# Shaping a Minibinder for a Coprothermobacter NusB/RsmB/TIM44 Domain Protein

A glutamine lay at the heart of the binding site on this NusB/RsmB/TIM44 domain-containing protein from Coprothermobacter, a polar side chain among leucines and glutamates. Against it sat a three-helix minibinder of 76 residues.

Target sequence: MSKSRGKLFETGRELLLQELLGYELGLTSQEDLWPRLKVALPKSDRVKRHIKRLLNAYLENREEIDIWIDHSLKSKSFAAYSDLEKMIMRLAVVETRFFGDEKMMPIIVSTWVDIARRYVDESFAKAIHAIMGTCYEEQNADTGLSKP

Starting binder sequence: DRVVRRLRRLMFKLVRLKDEVRRNGGRASRELRREVRRVARRMSDILVDHADELSPETIEFYDPVILYVLRRVVRR

That glutamine, target Q18, was met by R8, M11 and F12 from the binder's first helix and by F61 and Y62 from its third. Each candidate made one swap in the incumbent, the best design so far. All structures were computed, as was each verdict on whether a swap strengthened binding, weakened it or left it alone; nothing was measured.

## 1. R to W at position 8

Binder R8, in the first helix, lay against target E14 and Q18 and formed a salt bridge with E14. Swapping it for tryptophan was computed to be strongly unfavorable. The candidate had no reliable placement on the target, so its contacts could not be read. A neutral, rigid indole probably made a poor substitute for a flexible cation beside a glutamate.

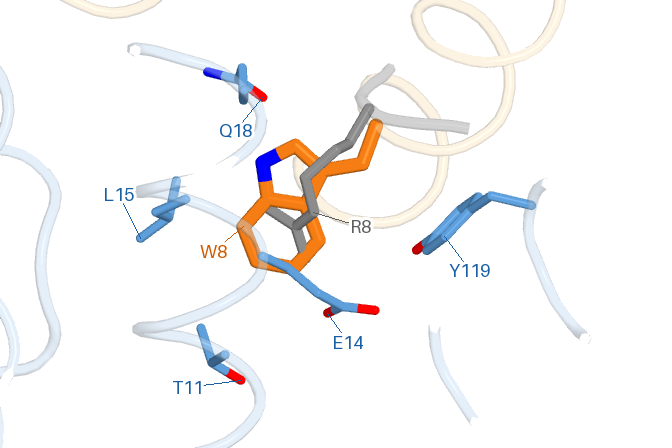
R to W at binder position 8, with the old side chain in gray, the new one in orange, and target T11, E14, L15, Q18 and Y119 in blue. The close-ups each come from a single predicted structure, whose polar contacts are dashed; the text follows the consensus of the predictions, so the two can differ.

## 2. R to Y at position 22

Farther along the first helix, binder R22 sat near the like charge of target K86. With tyrosine there, predicted binding was weaker. The new ring found no lasting partner on the target. Removing a repulsion might have been expected to help, so the contacts did not explain the loss.

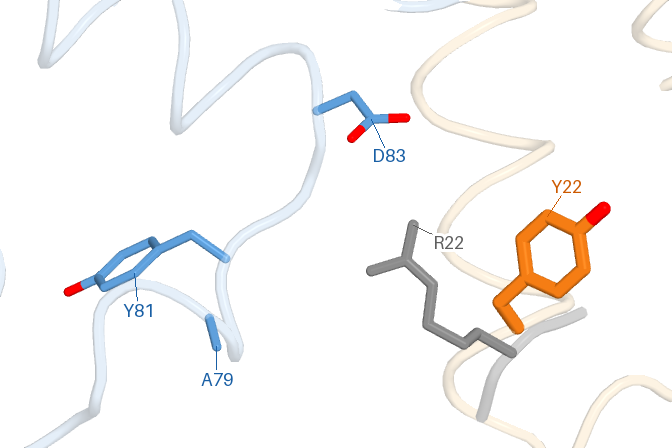
R to Y at binder position 22, with target A79, Y81 and D83.

## 3. Y to W at position 68

Binder Y68, in the third helix, rested on target L25 and L27. Tryptophan was predicted to destabilize the complex greatly. It still touched both leucines, leaving the cause unclear, although the larger ring may have fitted this hydrophobic patch less comfortably.

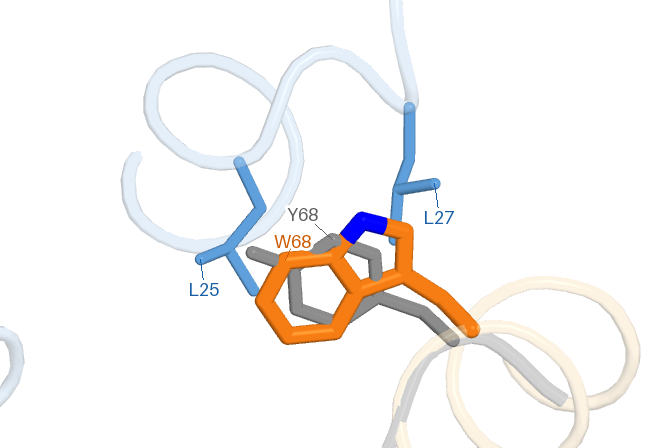
Y to W at binder position 68, with target L25 and L27.

## 4. R to A at position 16

In the first helix, binder R16 leaned on target L84 and V120 and donated a hydrogen bond to the V120 backbone. Trimming it to alanine was computed to be unfavorable. A16 kept no consistent contact with the target, presumably because a methyl group has little reach and cannot form hydrogen bonds.

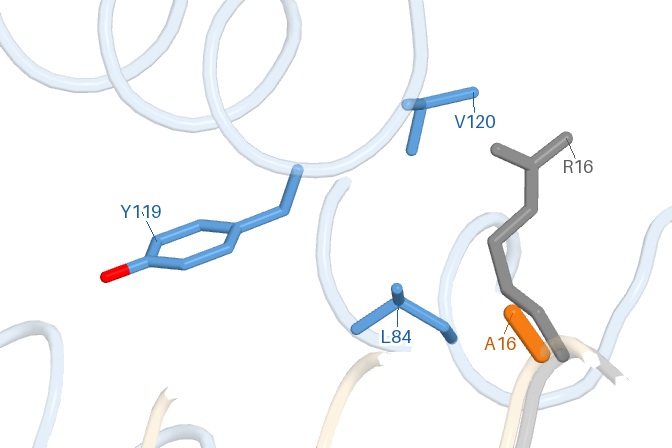
R to A at binder position 16, with target L84, Y119 and V120.

## 5. F to D at position 12

The ring of binder F12 projected from the first helix among target L17, Q18, L21, L84 and Y119. Predicted binding was far weaker with aspartate, and no dependable arrangement of the complex emerged. The swap probably both emptied a largely hydrophobic pocket and introduced a charge that would be costly to bury.

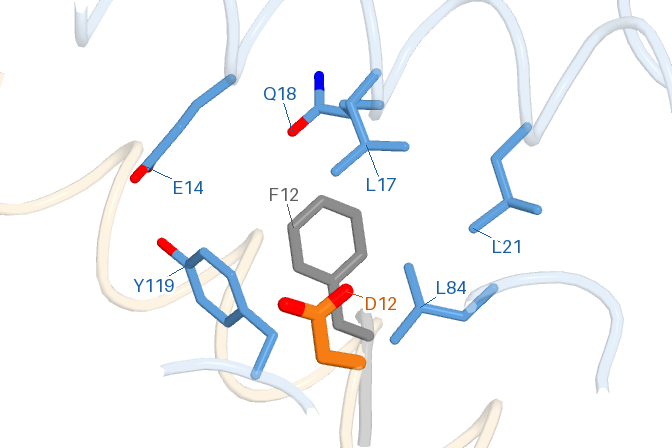
F to D at binder position 12, overlaid on the earlier design's pose, with target E14, L17, Q18, L21, L84 and Y119.

## 6. K to N at position 18

Binder K18, also in the first helix, formed a salt bridge with target D83. Asparagine was predicted to destabilize the complex. It only grazed target L25, and binder M11 lost its contact with target L21. A short, neutral amide could not replace the charge pair, which likely accounted for some of the loss.

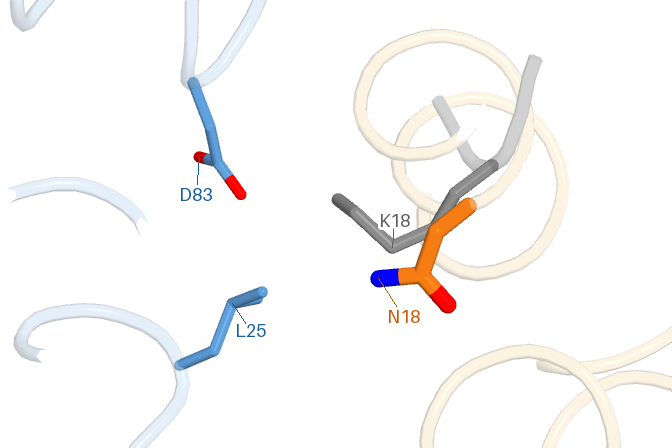
K to N at binder position 18, with target L25 and D83.

## 7. D to F at position 19

The neighboring binder residue, D19, touched target S82 and hydrogen-bonded to the backbone of target D83, despite that residue's negative charge. The phenylalanine swap was computed to be highly unfavorable, and the binder's position became uncertain. The backbone bond, which a phenyl ring cannot make, may have outweighed the repulsion, and the added bulk may also have hurt.

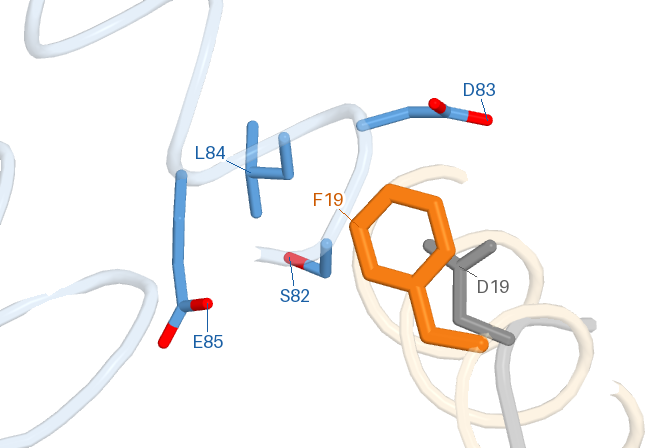
D to F at binder position 19, overlaid on the earlier design's pose, with target S82, D83, L84 and E85.

## 8. R to Q at position 16

The incumbent was still the starting design, whose R16 touched target L84 and V120 and hydrogen-bonded to the V120 backbone. With glutamine, predicted binding was stronger, and this candidate became the incumbent. Q16 stayed against L84 and formed a hydrogen bond with target S82. Taken with the alanine result, this suggested that the position needed enough reach and a hydrogen-bonding tip, but not a positive charge.

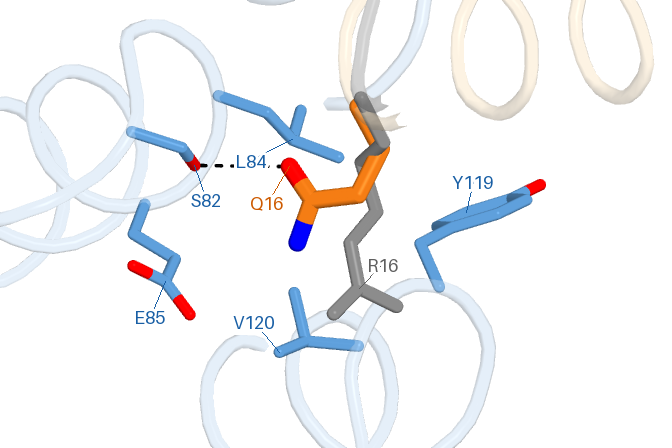
R to Q at binder position 16, with target S82, L84, E85, Y119 and V120.

## 9. R to W at position 8, alongside Q16

In the new incumbent, binder R8 still contacted target Q18 and paired with the charge of target E14. Tryptophan was again predicted to destabilize the complex severely, and the candidate could not be placed with confidence. The gain at position 16 apparently did not offset the removal of the salt bridge.

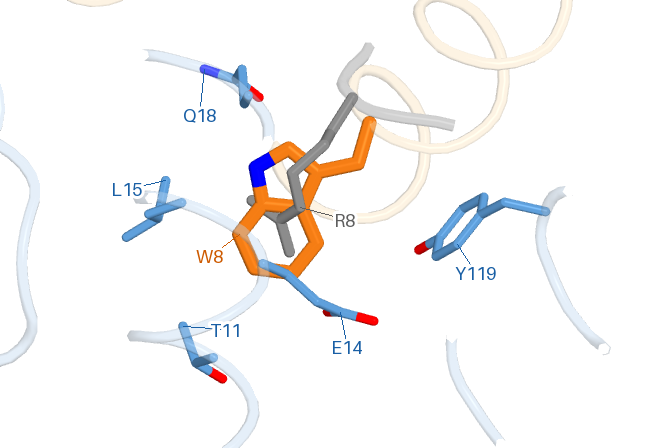
R to W at position 8 of the Q16 binder, with target T11, E14, L15, Q18 and Y119.

## 10. P to S at position 64

Binder P64 lay within the third helix, against target L27. The swap to serine was computed to be favorable and was carried forward with Q16.

S64 itself only brushed L27, but contacts shifted elsewhere. Binder V15 settled against target L21, binder Q16 gained a hydrogen bond to target E85, and binder R23 gained one to the backbone of target A80. Meanwhile, Q16 left target L84, and binder F61 left target E19. Proline lacks a backbone amide hydrogen and tends to distort helices, so removing it may have let the binder seat itself better.

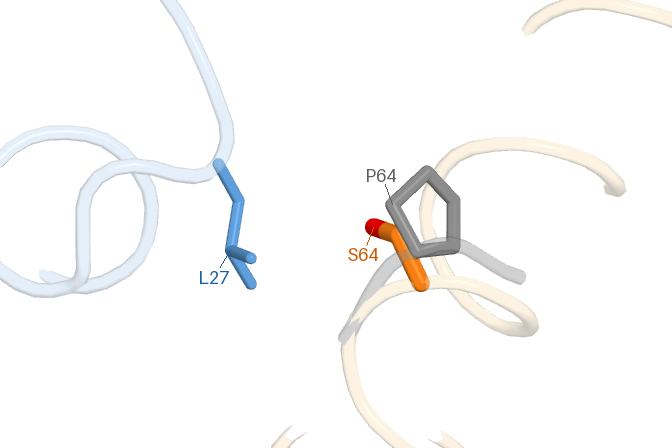
P to S at binder position 64, with target L27.

## 11. R to W at position 8, alongside Q16 and S64

Binder R8 now touched target L15 as well as E14 and Q18, and retained its salt bridge to E14. Predicted binding was weaker with tryptophan, though the drop was smaller than before. W8 lay against the same residues, while binder R5 and R9 gained hydrogen bonds to target T11 and Y119, respectively. Since the ring could be accommodated here, the missing salt bridge seemed the likeliest common cause in all three backgrounds.

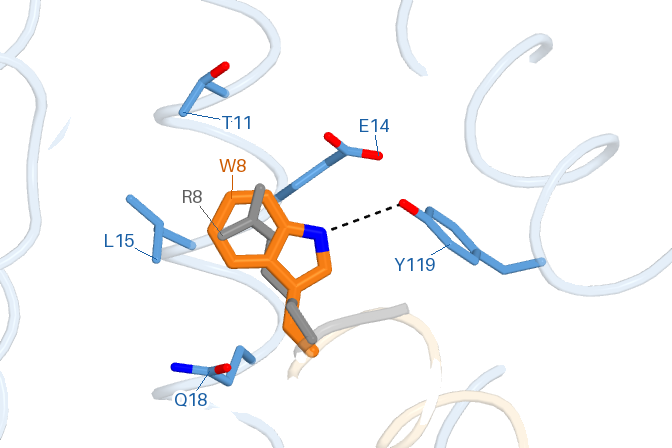
R to W at position 8 of the Q16 and S64 binder, with target T11, E14, L15, Q18 and Y119.

## 12. R to E at position 5

Binder R5, early in the first helix, had no persistent target contact in the incumbent. Reversing its charge left predicted binding about the same, and the swap was not kept. E5 formed a salt bridge with target K7, and binder V15 reached target L25. A charge pair at the rim, competing with water, may have been worth little.

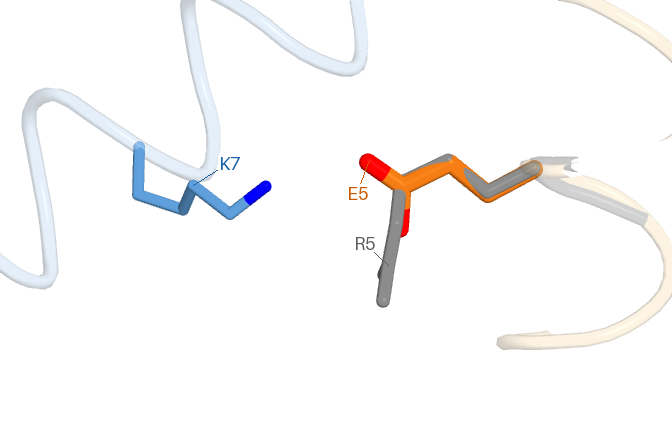
R to E at binder position 5, with target K7.

## 13. R to E at position 76

Binder R76 ended the chain in a loop, without a regular partner on the target. Glutamate was computed to be roughly neutral, so the incumbent stood. Although binder V15 picked up target L25, E76 remained unengaged, probably too distant for its charge to matter.

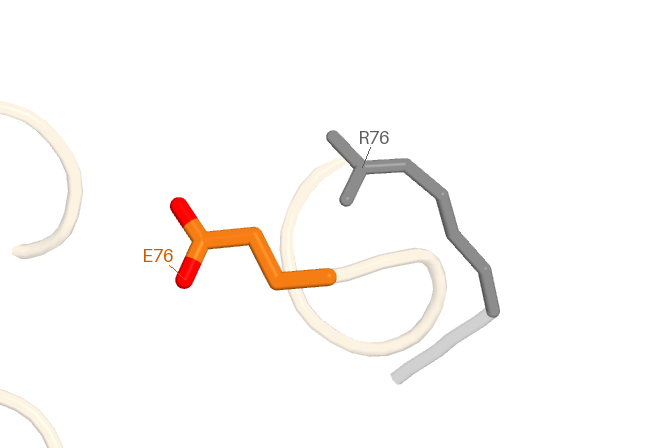
R to E at binder position 76, with the old binder overlaid on the new pose and no target residue near enough to draw.

## 14. E to D at position 35

Binder E35, in the second helix, lay away from the target. Shortening it to aspartate made little difference to predicted binding, and glutamate was retained. D35 likewise stayed out of the interface. Binder R23 lost its hydrogen bond to the backbone of target A80, hinting that this bond was dispensable.

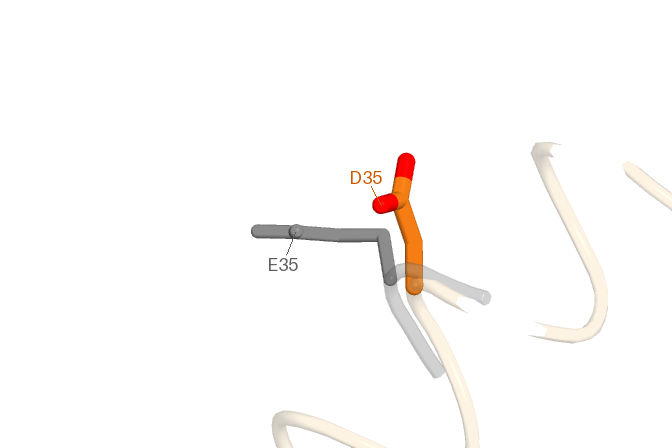
E to D at binder position 35, with no target residue near enough to draw.

## 15. F to Q at position 61

From the third helix, binder F61 pressed against target Q18, G22, T28 and R36. Glutamine was predicted to destabilize the complex sharply, and the candidate yielded no trustworthy bound structure. A flat ring can lie close over a helical glycine such as G22, and a flexible, polar side chain probably could not fill that space as well.

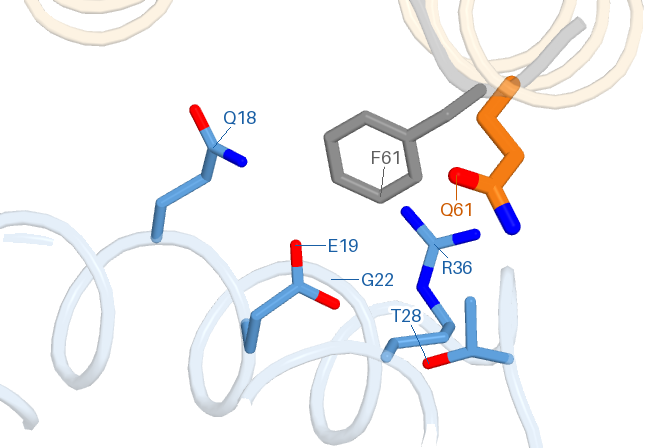
F to Q at binder position 61, overlaid on the earlier design's pose, with target Q18, E19, G22, T28 and R36.

## 16. T to N at position 58

Binder T58, about a turn earlier in the same helix, made no sustained contact with the target. Predicted binding was essentially unchanged with asparagine, and the incumbent remained. N58 found no partner either, and the contact gained between binder V15 and target L25 again brought no evident benefit.

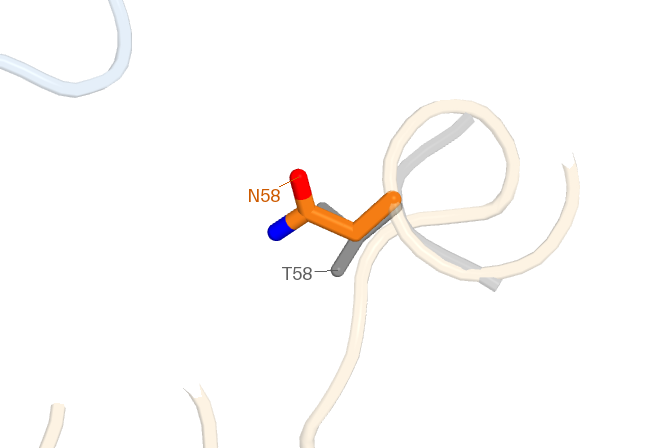
T to N at binder position 58, with no target residue near enough to draw.

## What the predictions favored

The best design was candidate 10, which combined R to Q at position 16 with P to S at position 64. Its predicted binding was far stronger than that of the starting design, and its interface was modelled with confidence.

Final binder sequence: DRVVRRLRRLMFKLVQLKDEVRRNGGRASRELRREVRRVARRMSDILVDHADELSPETIEFYDSVILYVLRRVVRR

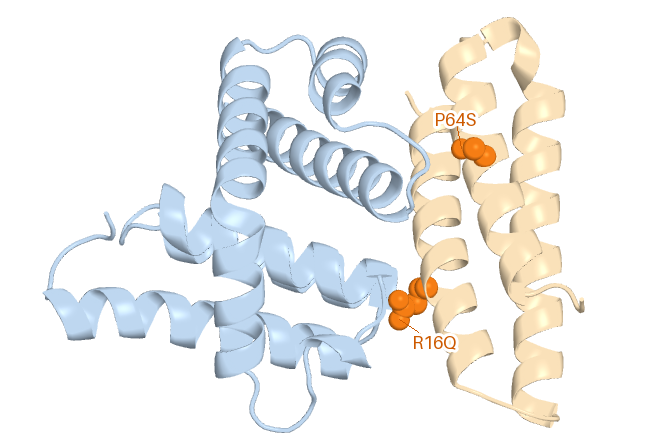
The final complex, with the target in pale blue, the binder in pale orange and the changed side chains, Q16 and S64, as orange spheres.

The predictions favored a binder with aromatic anchors: F12 among target L17, L21, L84 and Y119, F61 over target Q18 and G22, and Y68 on target L25 and L27. Binder M11, V15 and V65 added hydrophobic contacts and Y62 hydrogen-bonded to target Q18, though none of these was varied.

Around the anchors, the preferred side chains were polar and matched to their partners. Positive charges at binder positions 8 and 18 faced target E14 and D83, glutamine at 16 bonded to target S82 and E85, and aspartate at 19 met the D83 backbone. Serine was preferred to proline at 64 and, for unclear reasons, arginine to tyrosine at 22.

The swaps computed to cost the most, and so the ones to avoid, put polar residues in place of the phenylalanines, large rings at 8 or 19, or tryptophan at 68. Shortening 16 to alanine or 18 to asparagine also weakened predicted binding, whereas the swaps tried at 5, 35, 58 and 76 left it about the same.